The target was a DUF3168 domain-containing protein from Paracoccus, possibly represented here by a single domain. Its binding site comprised a face of β-strands and the adjoining loops, and the starting design was a minibinder of 91 residues folded into three helices. All structures and effects on binding were modeled, and none has been tested by experiment.

Target sequence: MTPDLAFQTAVRAALVPALAGLVEPSSIRTGTTRPESFPAVLMSISGIEITGRAAGGQIVAQLDAMLHVWSCDDDAETAQAIGATILRAVLDAPRASEIAFDAWHRPSLAWVADPAREALHGAVSLSAVVRWRE

Starting binder sequence: NERRRRRRRELRTELFALRYWKGIVRNDVEKAKRSGASKEKVRKLLRTAYRLKTQFEALKREMDADERREVERDIREIDELIRELRELLRR

A model of the two together, with the target as the first chain:
């Protein structure tokens, strides 16, 4: 499993149960485009930068990711609940089977005005130092 | 100082969110150019692009000199998209 896939899998596994009743599991997925239905949480890896090696032939990297919250523009209460729930769910590193986290930085949430004026858009940045075997 | 560090993290998150939107707008402009989109679609995209530009300009005001230079490149890209949309309205 590649480190980006392992990271996304671990984060999604934390988000699905945390967002029960707020976002359908099928709407918590990877993607970099506007979703067709709301609410949704789209995840993307912004970058992976290899910084070194560790014992046992492990690779060490800085990993940056984004979670994009999309919600109907007339339901700020649901949007805020989704955002708060995500922040709690990713405050600490999730459990993962194929990567280890040497660092997990405090996530940051920003609400960004939708320039198309059709949705509420929240952005959560994630940043971590990960290790894995090639 | 924690308050300053928190605001810097928020600005970074906002910047990446606006760049995500820039990607969406660029993609929609290219689609409009290929498909011969209606003037109503082009006008909607143009309004979206102008609002996005305003958001980048507001963010730029809170940034240091190096960050401002980077965001100015983003704004120039949006200006190019606006020019392309205005040309489509002239057809």
């Amino acid at each position: 499993m590649t480190p980006d896939l392992a990271f996304q899998t671990a984060v999604r596994a934390a988000l699905v149960p945390a967002l029960a009743g707020l976002v359908e599991p099928s709407s918590i997925r990877t993607g970099t485009t506007r979703p067709e239905s709301f609410p949704a949480v789209l995840m993307s890896i912004s970058g992976i930068e290899i910084t070194g090696r560790a014992a046992g032939g492990q690779i060490v990297a800085q990993l940056d990711a984004m979670l994009h919250v999309w919600s109907c523009d007339d339901d700020a209460e649901t949007a805020q609940a989704i955002g708060a729930t995500i922040l709690r769910a990713v405050l600490d590193a999730p459990r993962a089977s194929e990567i280890a986290f040497d660092a997990w930085h405090r996530p940051s949430l920003a609400w960004v005005a939708d320039p198309a004026r059709e949705a509420l858009h929240g952005a959560v940045s994630l940043s971590a130092v990960v290790r894995w075997r090639e | 100082n924690e308050r300053r560090r928190r605001r810097r993290r928020e600005l970074r998150t906002e910047l990446f969110a606006l760049r995500y939107w820039k990607g969406i707008v660029r993609n929609d402009v290219e689609k409009a150019k290929r498909s011969g989109a209606s003037k109503e679609k082009v006008r909607k995209l143009l309004r979206t692009a102008y609002r996005l530009k305003t958001q980048f300009e507001a963010l730029k005001r809170e940034m240091d000199a190096d960050e401002r230079r980077e965001v100015e490149r983003d704004i120039r890209e949006i200006d190019e998209l606006i020019r392309e949309l205005r040309e489509l309205l002239r057809r």

Each variant carried one change and was compared with the parent sequence, the best design up to that point. Changes always refer to binder residues.

## Variant 1: Gln55→Asn

Gln55, in helix 2, lay against target Ala113 and hydrogen-bonded to its backbone. The Asn variant was predicted to bind more weakly and was dropped. Asn55 only grazed target Ala113 and Pro115, and binder Thr48 lost contact with target Ala116. The amide, now one methylene shorter, probably could not reach the backbone.

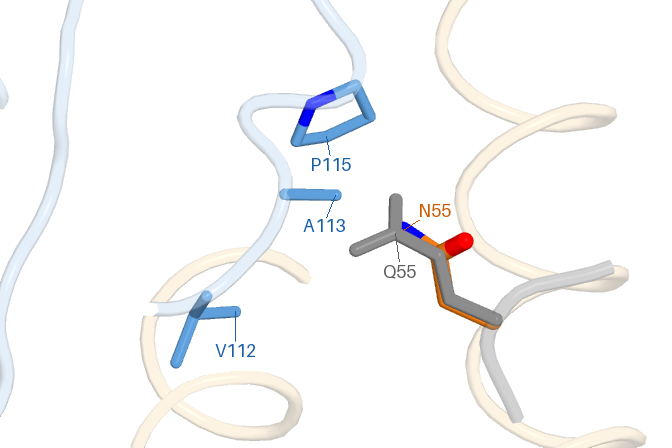
Gln55→Asn near target Ala113 and Pro115, with the old side chain in gray, the new one in orange and target residues in blue. Dashes in these pictures mark polar contacts in a single prediction; the text goes by what most predictions agree on, which may be fewer bonds.

## Variant 2: Glu10→His

Glu10, in helix 1, made only glancing contact with target Ser108 and Ala110. With His there, the design was a better predicted binder and became the parent sequence. His10 rested on target Ala110, whose small nonpolar surface likely suited an imidazole ring better than a carboxylate.

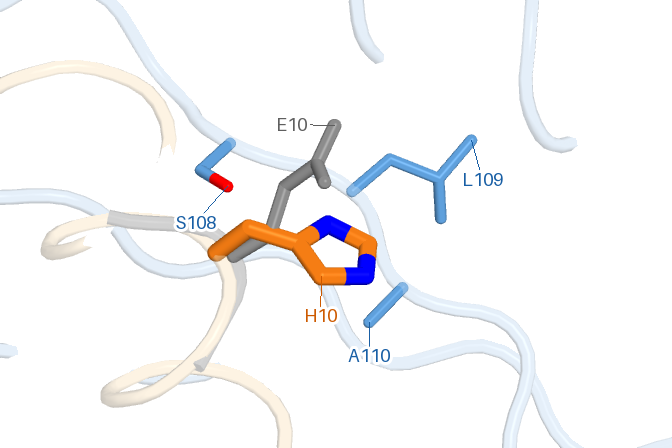
Glu10→His beside target Ser108, Leu109 and Ala110.

## Variant 3: Arg9→Ser

Arg9 of helix 1 placed its positive charge near that of target Arg106. Ser left predicted binding essentially unchanged and was not adopted. It brushed target Ser108, while binder Gln55 gained packing against target Ala113. Removing the like-charge pair brought no evident benefit, perhaps because solvent already screened it.

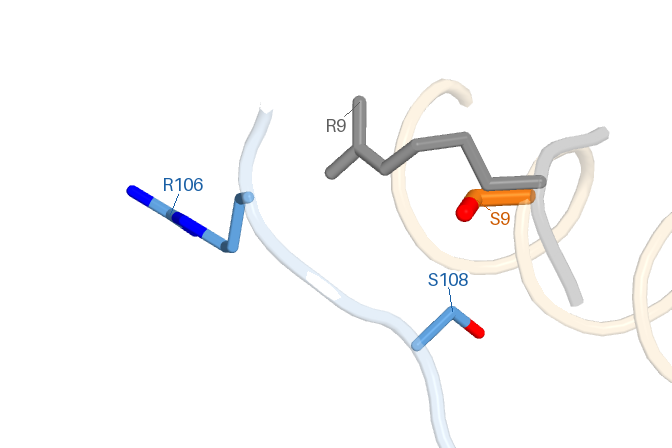
Arg9→Ser with target Arg106 and Ser108.

## Variant 4: Ile24→Glu

Ile24, in helix 1, leaned on target Trp70. The Glu variant was far less likely to bind, by the model, and was discarded. No reliable bound arrangement emerged, so its contacts could not be assessed. Placing a charge against the indole in place of a hydrocarbon plausibly sacrificed hydrophobic packing and added a desolvation cost.

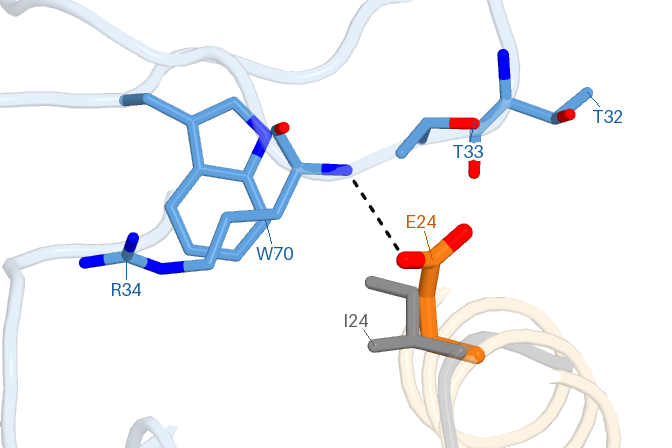
Ile24→Glu among target Thr32, Thr33, Arg34 and Trp70.

## Variant 5: Glu40→Ala

Glu40, in helix 2, had no persistent contact with the target. Predicted binding was about the same with Ala, and the parent sequence stood. Ala40 also stayed clear of the target, consistent with a position outside the interface.

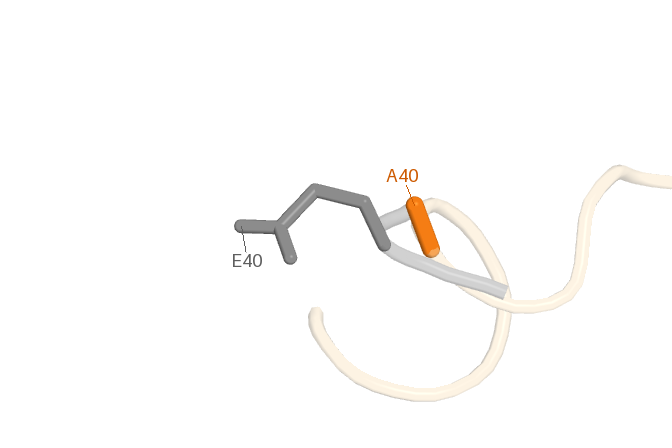
Glu40→Ala, with no target residue close enough to be drawn.

## Variant 6: Ala17→Thr

Ala17 of helix 1 sat against target Val112. Thr gave a poorer predicted binder and was not kept. It touched both Val112 and Ala123 of the target, and binder Trp21 gained packing with target His121, but binder Thr13 lost its packing on target Ser125. The larger, β-branched residue may have shifted the helix on the strands.

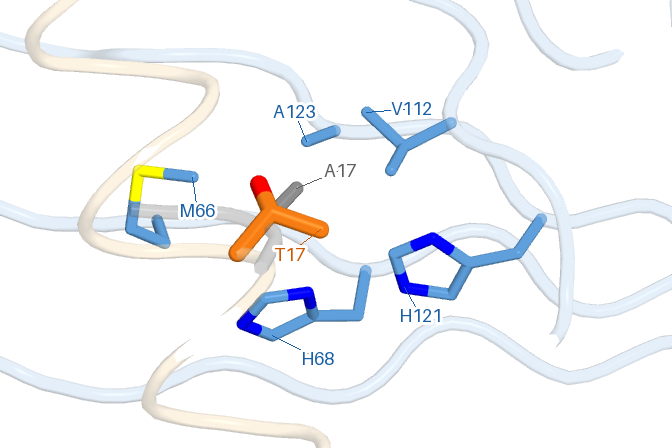
Ala17→Thr facing target Val112, His121 and Ala123.

## Variant 7: Arg51→Trp

Arg51, in helix 2, hydrogen-bonded to the backbone of target Pro115 and lay along Pro115 and Arg117, despite sharing the latter's charge. The Trp variant was predicted to bind much more weakly and was rejected. The model could not place it on the target with confidence. A rigid indole probably could not reproduce the reach and backbone bond of the flexible Arg.

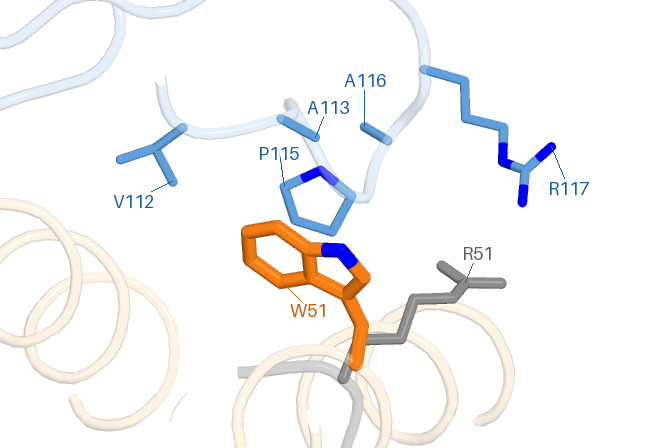
Arg51→Trp beside target Pro115, Ala116 and Arg117.

## Variant 8: Thr13→Tyr

Thr13 of helix 1 hydrogen-bonded to target Ser108 and Ser125, nestling among these and target Ala110 and Ala123. Tyr made the design a far poorer predicted binder, so Thr was retained. No dependable complex was obtained. The small target residues presumably let the helix approach closely, leaving room for a short hydroxyl side chain but not a phenol ring.

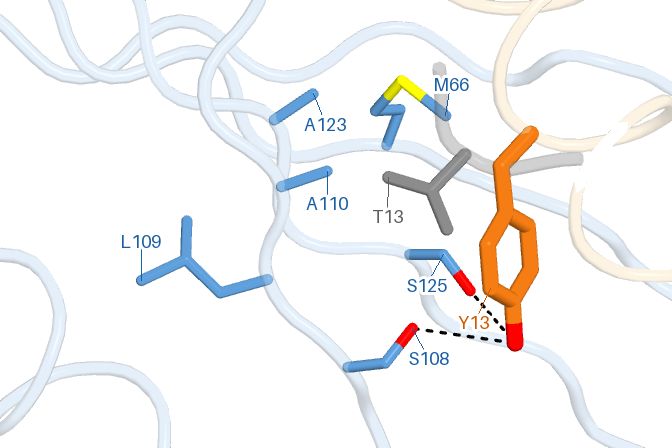
Thr13→Tyr over target Ser108, Ala110, Ala123 and Ser125.

## Variant 9: Tyr20→Gln

Tyr20, in helix 1, packed among target Thr32, His68, Trp70 and His121, with hydrogen bonds to Trp70 and the Thr33 backbone. By the model, the Gln variant was much less likely to bind, and it was set aside. Gln20 touched and hydrogen-bonded to target His68 and Thr32, the latter through its backbone, but lost Trp70 and His121. These new bonds apparently could not replace a ring in an aromatic pocket.

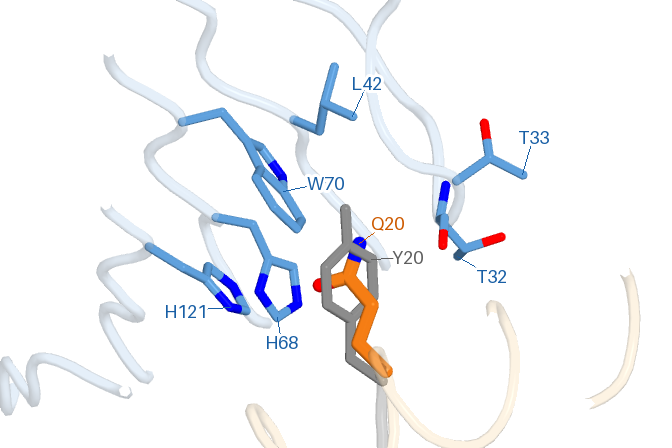
Tyr20→Gln among target Thr32, His68, Trp70 and His121.

## Variant 10: Gln55→Leu

In the parent sequence, Gln55 still formed its hydrogen bond to the backbone of target Ala113. Leu caused a large drop in predicted binding and was not carried forward. It packed against target Ala113 and Pro115, while binder Trp21 lost contact with target Asp114. Both Asn and Leu lacked the backbone bond, suggesting that it mattered; Leu may have fared worse because it covered a polar group without offering a partner.

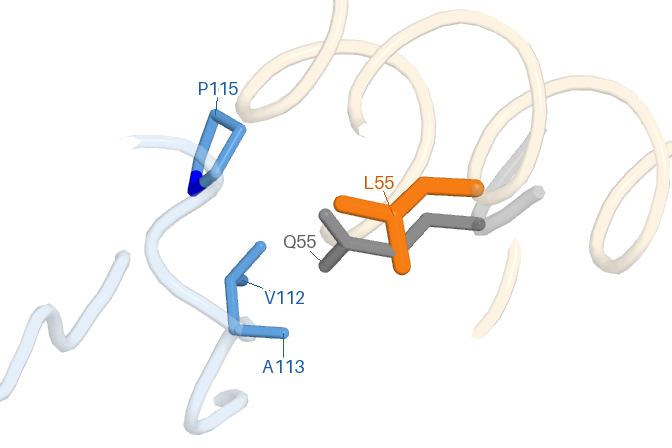
Gln55→Leu next to target Ala113 and Pro115.

## Variant 11: Trp21→His

Trp21 of helix 1 contacted target Arg34, Trp70, Asp114 and Pro115 and hydrogen-bonded to target His121. The His variant was predicted to bind much more tightly and became the new parent sequence. His21 gave up Arg34 but kept the other contacts, including the hydrogen bond, and also packed against His121. Binder Arg9 no longer lay close to target Arg106, although removing that pairing had not helped earlier. The smaller, more polar ring may have fitted better between the target's strands and loop, but the contacts did not fully explain the size of the gain.

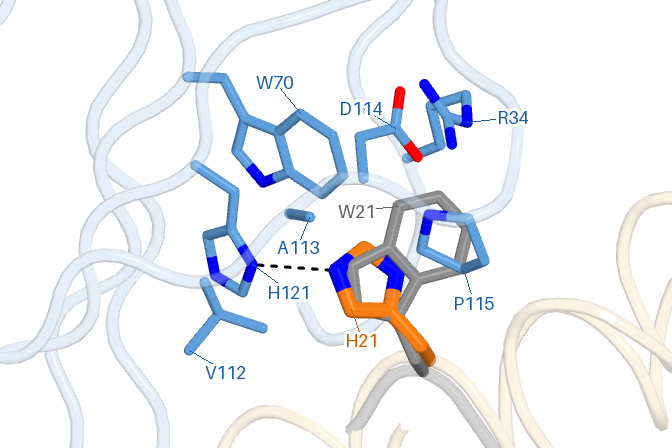
Trp21→His among target Arg34, Trp70, Asp114, Pro115 and His121.

## Variant 12: Lys44→Ser

Lys44, in helix 2, formed a salt bridge with target Glu118. Ser made no appreciable difference to predicted binding and was not adopted. It had no lasting target contact, and binder Arg9 again approached target Arg106. The bridge probably contributed little, as is common for ion pairs exposed to water.

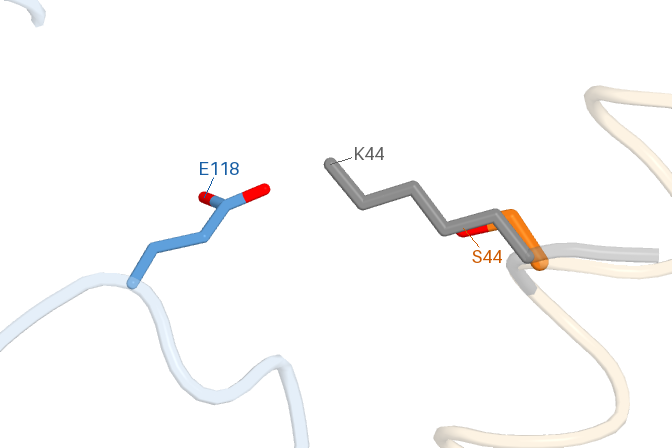
Lys44→Ser near target Glu118.

## Variant 13: Phe16→Gly

Phe16 of helix 1 rested on target Met66. The Gly variant was about as likely to bind, by the model, and the parent sequence was kept. Gly16 scarcely reached target Met66 and His68, while binder Glu14 gained contact with target Val112. That contact may have compensated, or the ring may have added little; the contacts did not distinguish these possibilities.

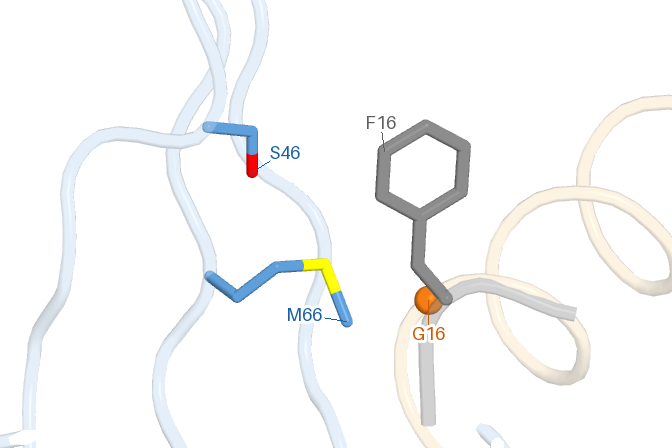
Phe16→Gly with target Ser46 and Met66.

## Variant 14: Arg9→Lys

Arg9 now only skimmed target Ser108. Lys yielded a comparable predicted binder and was not taken forward. It packed against Ser108 and hydrogen-bonded to the backbone of target Arg106. As neither Ser nor Lys altered the outcome, this position appeared to be a tolerant edge of the interface.

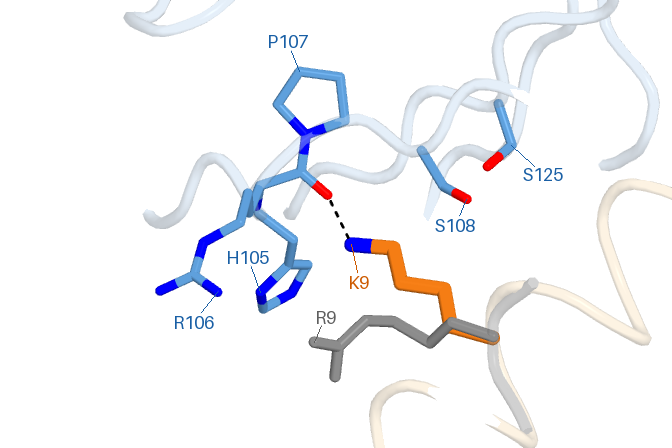
Arg9→Lys near target Arg106, Pro107 and Ser108.

## Variant 15: Arg86→Glu

Arg86, in helix 3, made no consistent contact with the target. Reversing its charge left predicted binding about level, and Arg was retained. Glu86 likewise found no target partner, so the position was probably too remote to matter.

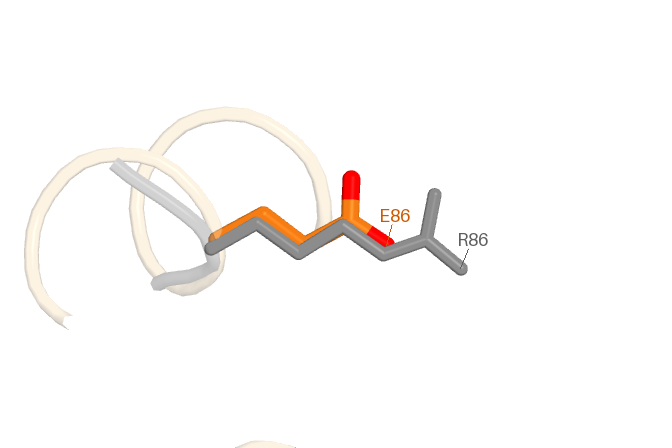
Arg86→Glu, with no target residue within drawing range.

## Variant 16: Tyr20→Phe

Tyr20 still packed among target Thr32, His68, Trp70 and His121 and hydrogen-bonded to Trp70 and the Thr33 backbone. The Phe variant was predicted to bind about as tightly and did not replace the parent sequence. Phe20 lost both hydrogen bonds but preserved the packing and extended it to Thr33. Binder Glu14 and Leu18 gained contact with target Val112, and binder Arg9 neared target Arg106. Together with the Gln variant, this suggested that the ring mattered more than the hydroxyl.

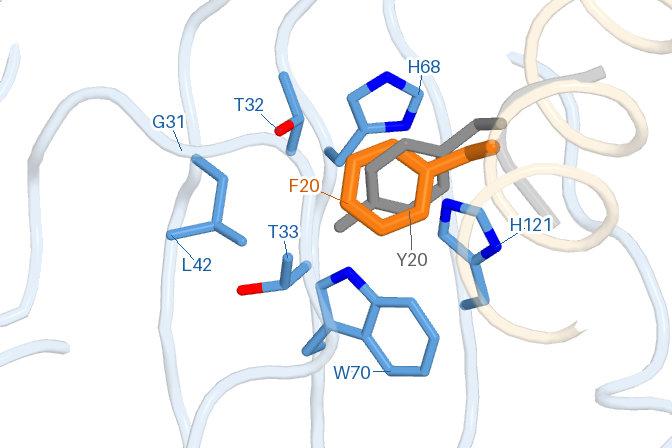
Tyr20→Phe among target Thr32, Thr33, His68, Trp70 and His121.

## Variant 17: Lys44→Ala

Lys44 remained paired with target Glu118 in the parent sequence. With Ala, predicted binding hardly differed, and the change was not kept. Like Ser, Ala made no stable target contact, supporting the inference that the salt bridge was dispensable.

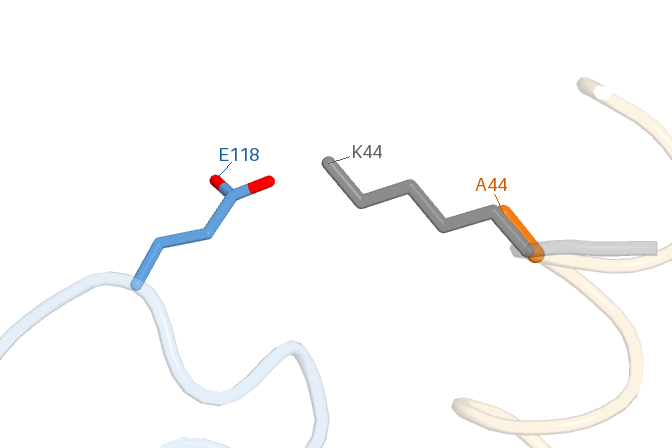
Lys44→Ala near target Glu118.

## Variant 18: Arg6→Gln

Arg6, early in helix 1, had no regular target partner. Gln was neither a better nor a poorer predicted binder and was not adopted. Gln6 lightly touched target Arg106, which also formed a salt bridge with binder Glu2 and lay near the like charge of binder Arg9. These peripheral interactions may have been weak or may have offset one another.

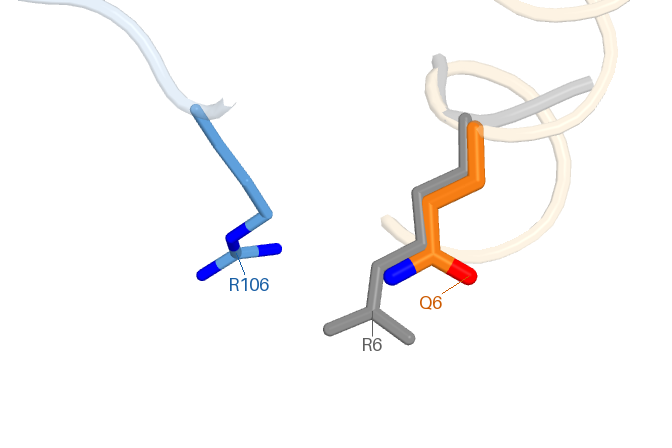
Arg6→Gln beside target Arg106.

## Final design and target preferences

The best design overall was variant 11, carrying Glu10→His and Trp21→His. It was a far better predicted binder than the starting design, and its interface was modeled with confidence.

Final binder sequence: NERRRRRRRHLRTELFALRYHKGIVRNDVEKAKRSGASKEKVRKLLRTAYRLKTQFEALKREMDADERREVERDIREIDELIRELRELLRR

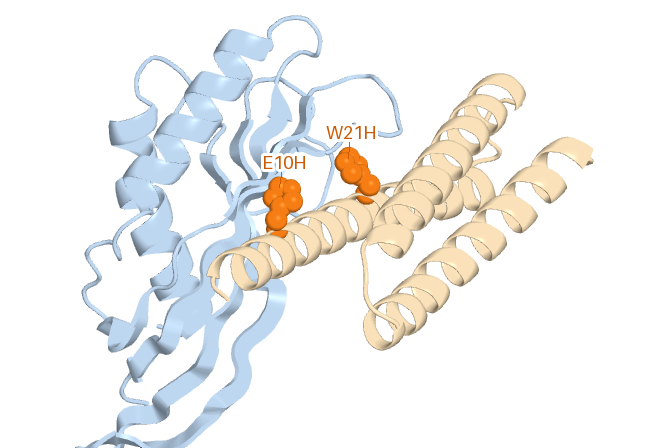
The final complex, with the target in pale blue, the binder in pale orange and side chains differing from the start as orange spheres.

Along helix 1, the predictions favored close packing on the target's strands: His10 on target Ala110, a small hydrogen-bonding Thr13 at target Ser108 and Ser125, and a compact Ala17 against target Val112. Around target Trp70 and His121, they favored an aromatic ring, Tyr or Phe, at binder position 20, His over Trp at 21, and nonpolar Ile at 24. On helix 2, they favored long polar side chains, Arg51 and Gln55, that could reach the backbone of target Pro115 and Ala113. Binder Thr48 and Leu52 also packed against that loop but were not varied.

Binder positions 6, 9, 16, 40, 44 and 86 tolerated the changes tried, and neither adding peripheral contacts nor relieving like-charge pairs reliably helped. The predictions argued against extra bulk at 13 or 17, loss of the ring at 20, a negative charge at 24, and replacements at 51 or 55 that could not maintain the hydrogen bonds to the target backbone.